The target is the RlpA-like protein double-psi beta-barrel domain-containing protein from Strophariaceae.

Target sequence: MRFFQPASFFMALFASAMAATTGVLQRATWYYAGLGACGRWNTNNDHVVALPPLEYAGGTRCGRKVRLHYQGKSVDATVADLCPTCAWNGLDLSIATFQTLANLDDGLIQMNWEYI

Starting binder sequence: SREFKLRQSVATYKFMIQTYKDLLEDEEAEDTEEERERYREMLKGYEEQLEERKEMLEEFLAAQ

All structures and binding outcomes here are predictions from modeled interfaces, not measurements.

What does Arg2Lys/Tyr46Asp do to the starting binder?

Prediction: It is expected to hurt binding badly. In the starting design, Arg2 in helix 1 hydrogen-bonds to target Tyr32, while Tyr46 in helix 2 rests on target Leu35 and hydrogen-bonds to the backbone of Gly36 and Ala37. A short, charged aspartate is probably a poor replacement for that ring, but the variant cannot be placed reliably, and neither substitution is tested alone.

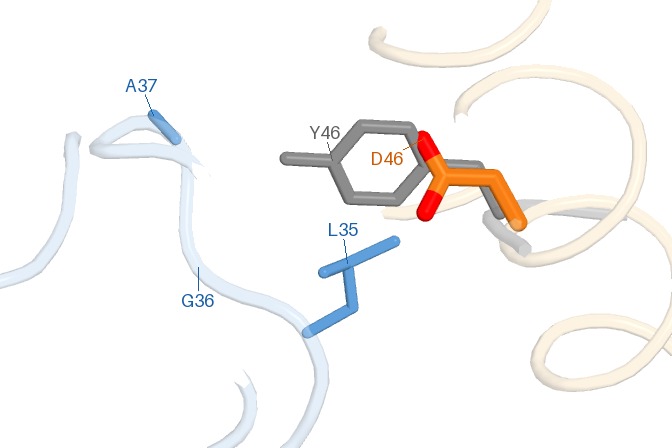
Tyr46Asp is laid onto the earlier pose near target Leu35, Gly36 and Ala37, with the old side chain gray, the new one orange and target residues blue. Only one of the repeated predictions is pictured each time, with dashes for its possible hydrogen bonds; the text follows the consensus of the predictions, so the two can differ.

How does Arg2Asp/Leu6Trp, in helix 1, compare with the starting design?

Prediction: The pair is predicted to impair binding. Asp2 loses the hydrogen bond to target Tyr32 and only grazes that residue and Trp30. Trp6 lies against Tyr32 as leucine did, so its larger ring finds no new partner. The binder gains contacts elsewhere, which leaves the decline only partly explained.

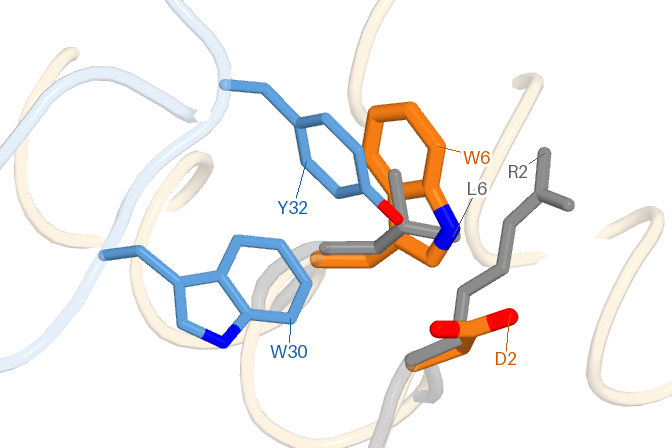
Leu6Trp and Arg2Asp are shown with target Trp30 and Tyr32.

What follows from Phe15Met/Gly45Phe, one substitution in each helix?

Prediction: This variant is expected to hurt binding severely. Binder Phe15 originally sits against target Pro84, and Gly45 just brushes target Leu35 and Trp41. Losing the ring against proline or crowding the space at 45 could be responsible, but no dependable bound structure emerges to tell them apart.

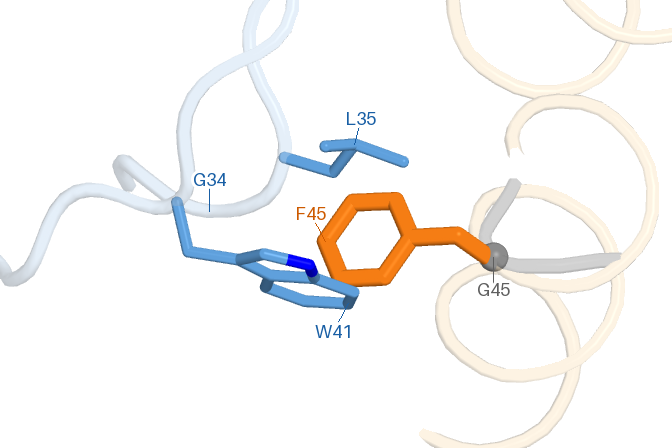
Gly45Phe is laid onto the earlier pose beside target Gly34, Leu35 and Trp41.

What is the effect of Thr19His, in helix 1?

Prediction: It is predicted to improve binding, and this variant becomes the best design so far. Neither threonine nor histidine keeps a consistent contact with the target, and binder Arg2 loses its hydrogen bond to target Tyr32. The contacts do not explain the gain.

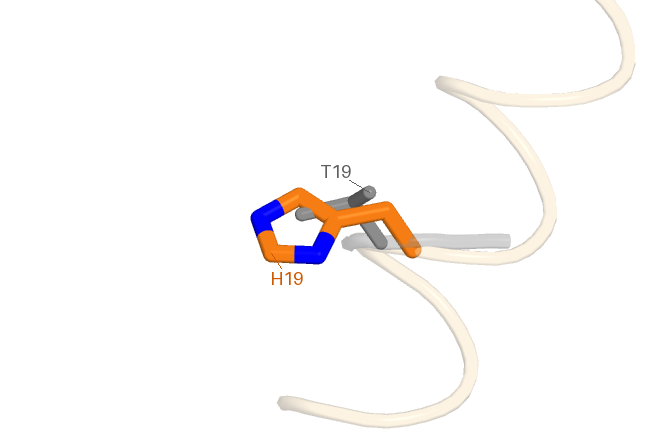
Thr19His is shown with no target residue close enough to draw.

With His19 in place, what does Gln8Lys/Tyr46Phe do?

Prediction: The pair is expected to help, and both substitutions are carried forward. Gln8 in helix 1 only skims target Thr85, whereas Lys8 hydrogen-bonds to the backbone of target Trp30 and forms a salt bridge with Asp92. Its long, positive side chain seems well matched to that acidic spot. Phe46 gives up the hydrogen bond to target Ala37 but lies against Leu35 and Gly36.

Elsewhere, binder Tyr13 gains a hydrogen bond to the target's Leu35 backbone, Phe15 reaches target Leu82, and Arg2 regains its bond to target Tyr32. Neither substitution can take sole credit.

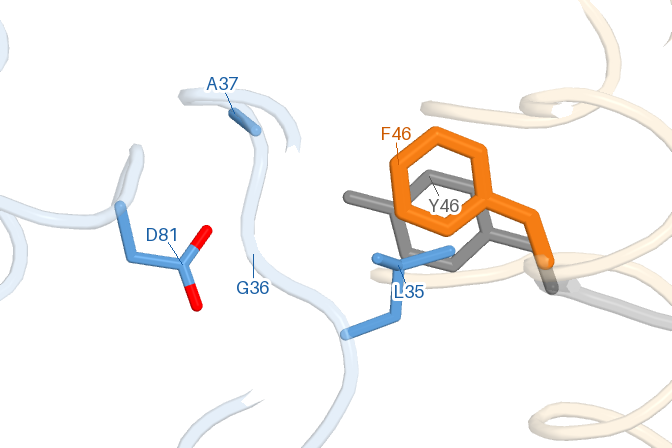
Tyr46Phe is shown with target Leu35, Gly36, Ala37 and Asp81.

How does Asp26Ser/Phe46Trp fare against the best design so far?

Prediction: It is predicted to impair binding greatly. Position 26, in the binder's loop, has no lasting target contact before or after. Trp46 keeps target Leu35, hydrogen-bonds to its backbone and touches Ala37 in place of Gly36, while binder Tyr13 loses its own bond to that backbone. The bulkier ring may compete with Tyr13, though the loop substitution could also matter.

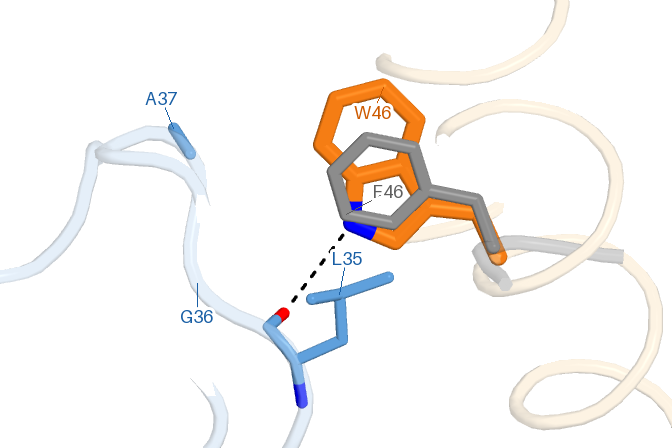
Phe46Trp is shown with target Leu35, Gly36 and Ala37.

What happens with Asp31Gln/Arg53Leu?

Prediction: A large loss is expected, with binding badly hurt. Binder loop position 31 stays clear of the target with either residue. Arg53 in helix 2 hydrogen-bonds to the backbone of target Ala33, which leucine's side chain cannot do, and Leu53 finds no stable contact. Binder Phe46 also slips off target Gly36. Losing arginine is the likelier cause, although it is not isolated.

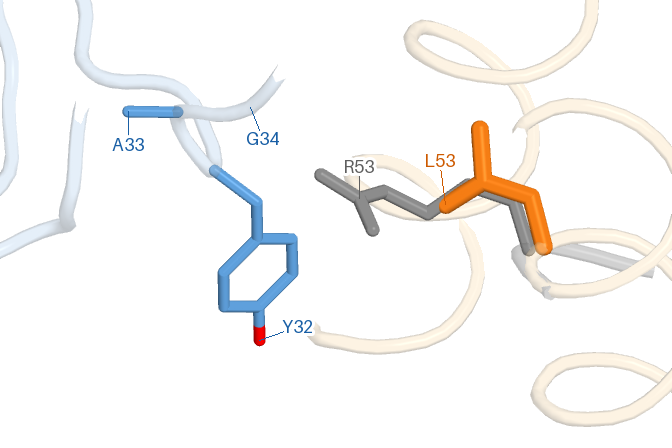
Arg53Leu is shown with target Tyr32, Ala33 and Gly34.

What does Met16Phe/Gln49Val do to the best design so far?

Prediction: Together they are predicted to improve binding, and both are kept. Phe16 in helix 1 retains methionine's contacts with target Ala37 and Leu82 and adds Pro84. Val49 in helix 2 sits against target Trp41, as glutamine did. Both may suit these nonpolar surfaces better, but their contributions cannot be separated. The gain comes even though binder Arg2 loses its bond to target Tyr32, Phe15 leaves target Leu82, and Phe46 leaves target Gly36.

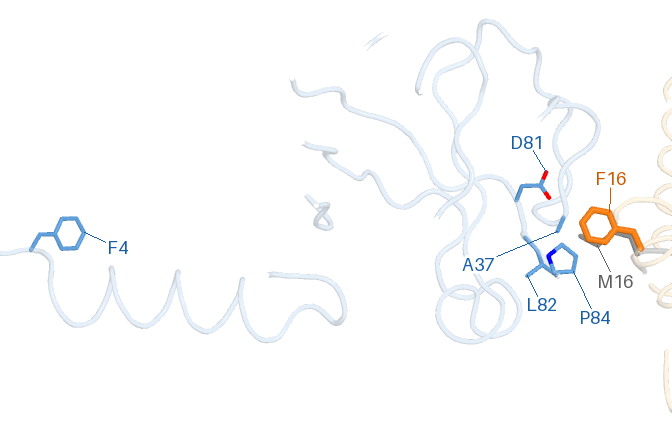
Met16Phe is shown with target Phe4, Ala37, Asp81, Leu82 and Pro84.

Building on that design, what comes of Ser9Ala/Val49Ala?

Prediction: These substitutions are expected to hurt. Ser9 in helix 1 lightly touches target Tyr32, and Ala9 has no regular contact. Ala49 still meets target Trp41, though with less surface to offer. Binder Phe46 regains target Gly36, but Lys8 and Arg38 lose their hydrogen bonds to the backbones of target Trp30 and Gly39, and Met42 leaves target Leu35. The smaller side chains may seat the helices less well.

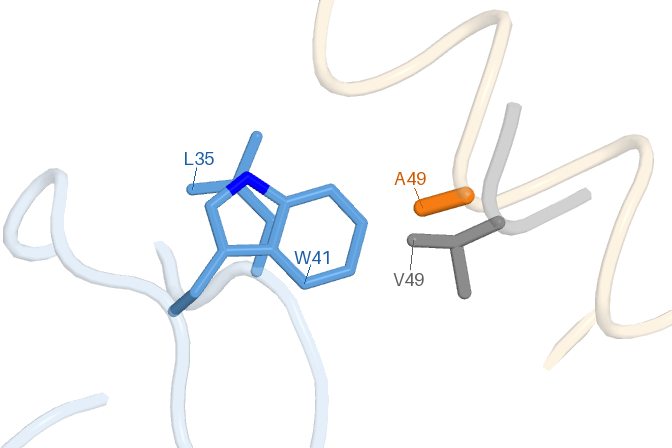
Val49Ala is shown with target Leu35 and Trp41.

Where does Lys5Arg/Phe46Tyr leave the binder?

Prediction: Binding is expected to stay about the same, so the best design so far stands. Like lysine, Arg5 in helix 1 lies against target Trp30 and Tyr32 and hydrogen-bonds to the Trp30 backbone, and it adds a bond to the Gly107 backbone. Tyr46 keeps target Leu35 and bonds to the Gly36 backbone. New hydrogen bonds may bring little when the same groups could otherwise bond to water.

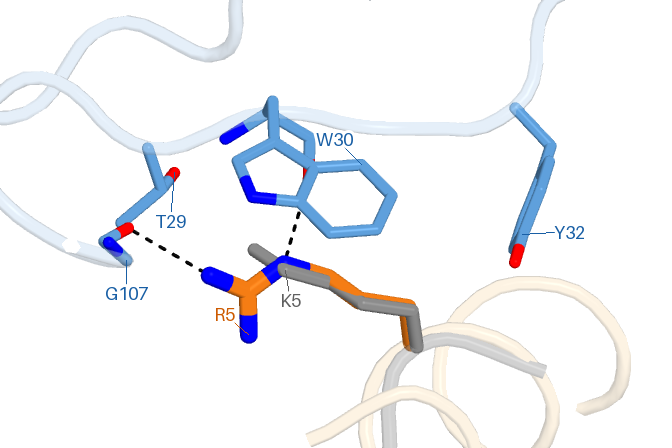
Lys5Arg is shown with target Thr29, Trp30, Tyr32 and Gly107.

What is the result of Thr12Gly/Phe15Lys, both in helix 1?

Prediction: The variant is predicted to impair binding sharply. Binder Thr12 and Phe15 both rest against target Pro84. Gly12 only grazes target Pro84 and Thr85, Lys15 has no settled contact, and the binder adopts a different pose. Stripping the cover from the proline plausibly removes an anchor, and glycine may also destabilize the helix.

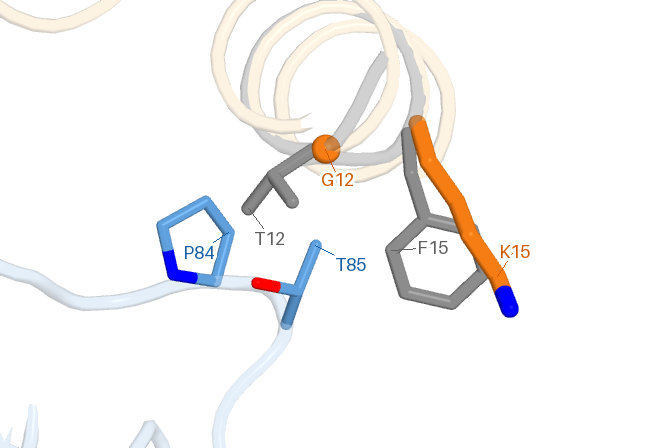
Thr12Gly and Phe15Lys are shown near target Pro84 and Thr85, with the old binder laid onto the new pose.

How does the binder respond to Lys5Phe/Arg53Thr?

Prediction: The pair is expected to hurt binding considerably. Phe5 touches target Trp30, Tyr32 and Gly107 but loses the hydrogen bond to Trp30. In the best design so far, Arg53 lies against target Tyr32 and bonds to the backbone of Tyr32 and Ala33, and the short Thr53 keeps none of this. The pose shifts, and binder Tyr13 and Met42 lose their hold on target Leu35. As with Arg53Leu, arginine's removal is a suspect, but it again comes with another substitution.

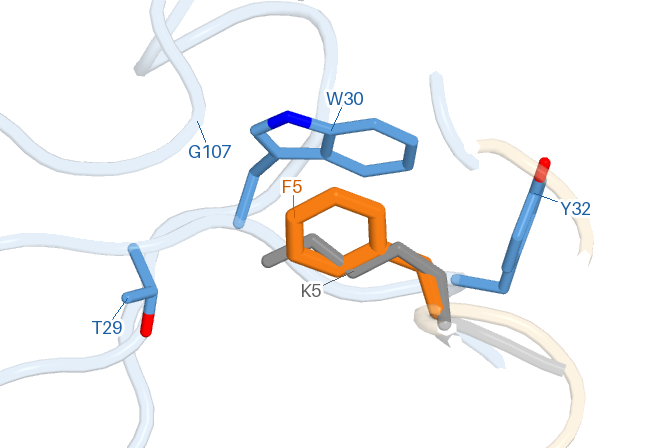
Lys5Phe is shown with target Thr29, Trp30, Tyr32 and Gly107.

What does Lys5Asp do on its own?

Prediction: Predicted binding is essentially unchanged, and Lys5 stays. Asp5 still touches target Trp30 but loses the backbone hydrogen bond and the contact with Tyr32. Neither these nor the positive charge appears essential. That points further toward position 53 in the previous variant, although phenylalanine at 5 could bring problems of its own.

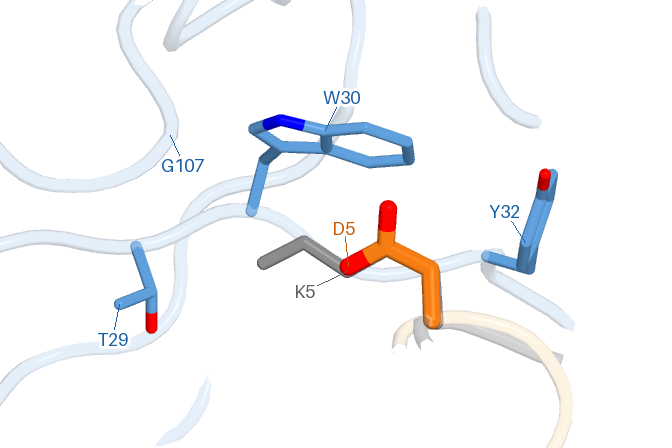
Lys5Asp is shown with target Thr29, Trp30, Tyr32 and Gly107.

What about Phe46Tyr alone?

Prediction: It is expected to make little difference, and Phe46 is retained. Tyr46 keeps target Leu35 and hydrogen-bonds to the Gly36 backbone, while binder Phe16 loses touch with target Pro84. The two rings seem interchangeable here, which suggests that Lys8 mattered more in Gln8Lys/Tyr46Phe, though the surrounding design has since changed.

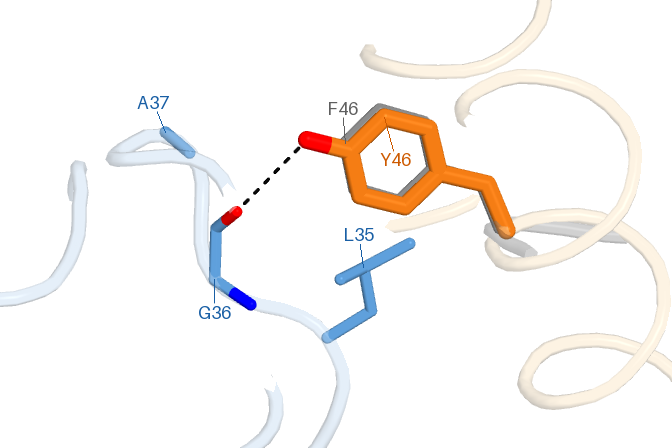
Phe46Tyr is shown with target Leu35, Gly36 and Ala37.

How does Arg2Asp/Leu6Arg compare with the best design so far?

Prediction: Binding is predicted to hold about steady, and the pair is not adopted. Arg2 is only marginally in contact with target Tyr32, so Asp2 gives up little by losing it. Arg6 replaces leucine's packing on Tyr32 with a hydrogen bond. Binder Phe46 and Met56 gain contacts with target Gly36 and Tyr32, respectively. Aspartate at 2 is tolerated here, so the earlier loss with Arg2Asp/Leu6Trp may reflect the tryptophan or the different background.

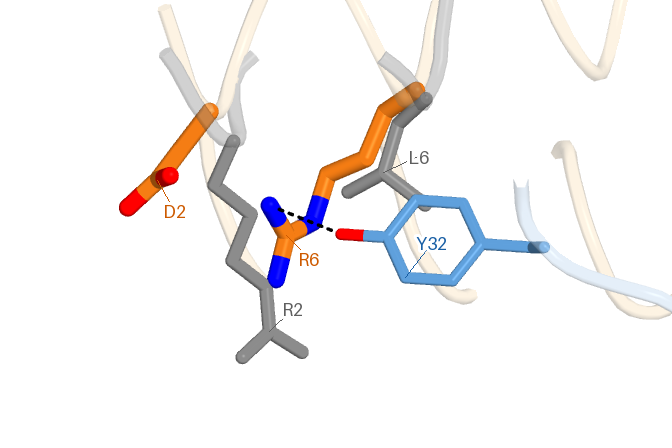
Leu6Arg and Arg2Asp are shown with target Tyr32.

What does Phe16Tyr/Gly45Lys bring?

Prediction: It is predicted to impair binding. Tyr16 keeps target Ala37 and Leu82 and adds hydrogen bonds to Asp81 and the Leu82 backbone, but loses Pro84. Lys45 presses against target Leu35, which glycine only brushed. Meanwhile, binder Met42 leaves target Leu35 and Gly39, and Arg38 loses its bond to the Gly39 backbone. A long side chain at 45 may push helix 2 off this loop, though Tyr16 could share the blame.

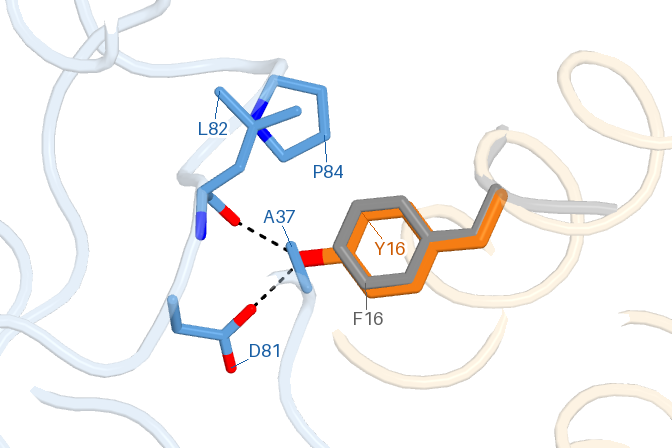
Phe16Tyr is shown with target Ala37, Asp81, Leu82 and Pro84, with the old binder laid onto the new pose.

The best design overall carries Gln8Lys/Met16Phe/Thr19His/Tyr46Phe/Gln49Val. It is predicted to improve binding greatly over the start, and its interface is modeled with confidence.

Final binder sequence: SREFKLRKSVATYKFFIQHYKDLLEDEEAEDTEEERERYREMLKGFEEVLEERKEMLEEFLAAQ

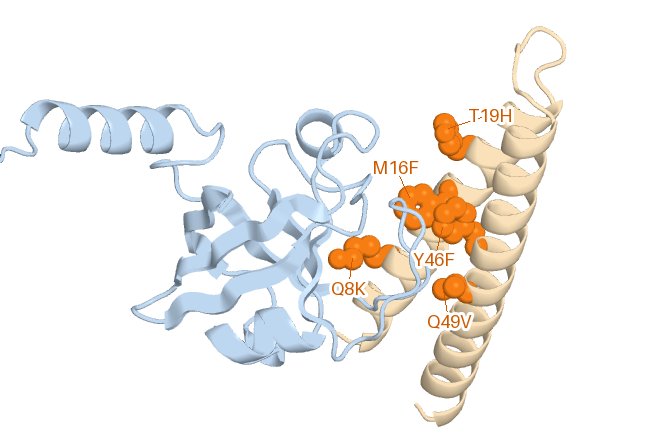
The whole final complex shows the target in pale blue and the binder in pale orange, with side chains that differ from the start as orange spheres.

On helix 1, the predictions favor a long, positive side chain at 8 to meet target Asp92 and the Trp30 backbone. They also favor covering target Pro84, Leu82 and Ala37 with Thr12, Phe15 and Phe16, while Tyr13 bonds to the target's Leu35 backbone. His19 is favored for reasons the contacts do not reveal, and positions 2, 5 and 6 allow some variety.

On helix 2, they favor phenylalanine or tyrosine at 46 against target Leu35, valine at 49 against target Trp41, and a long hydrogen-bond donor, Arg53, at the backbone of target Tyr32 and Ala33. Binder Arg38 and Met42 hold the target loop at Gly39 and Leu35.

The predictions argue against aspartate or tryptophan at 46, bulk at 45, and giving up Thr12, Phe15 or Arg53, though each warning rests on paired substitutions. Extra hydrogen bonds alone do not reliably improve predicted binding, especially where existing packing is lost.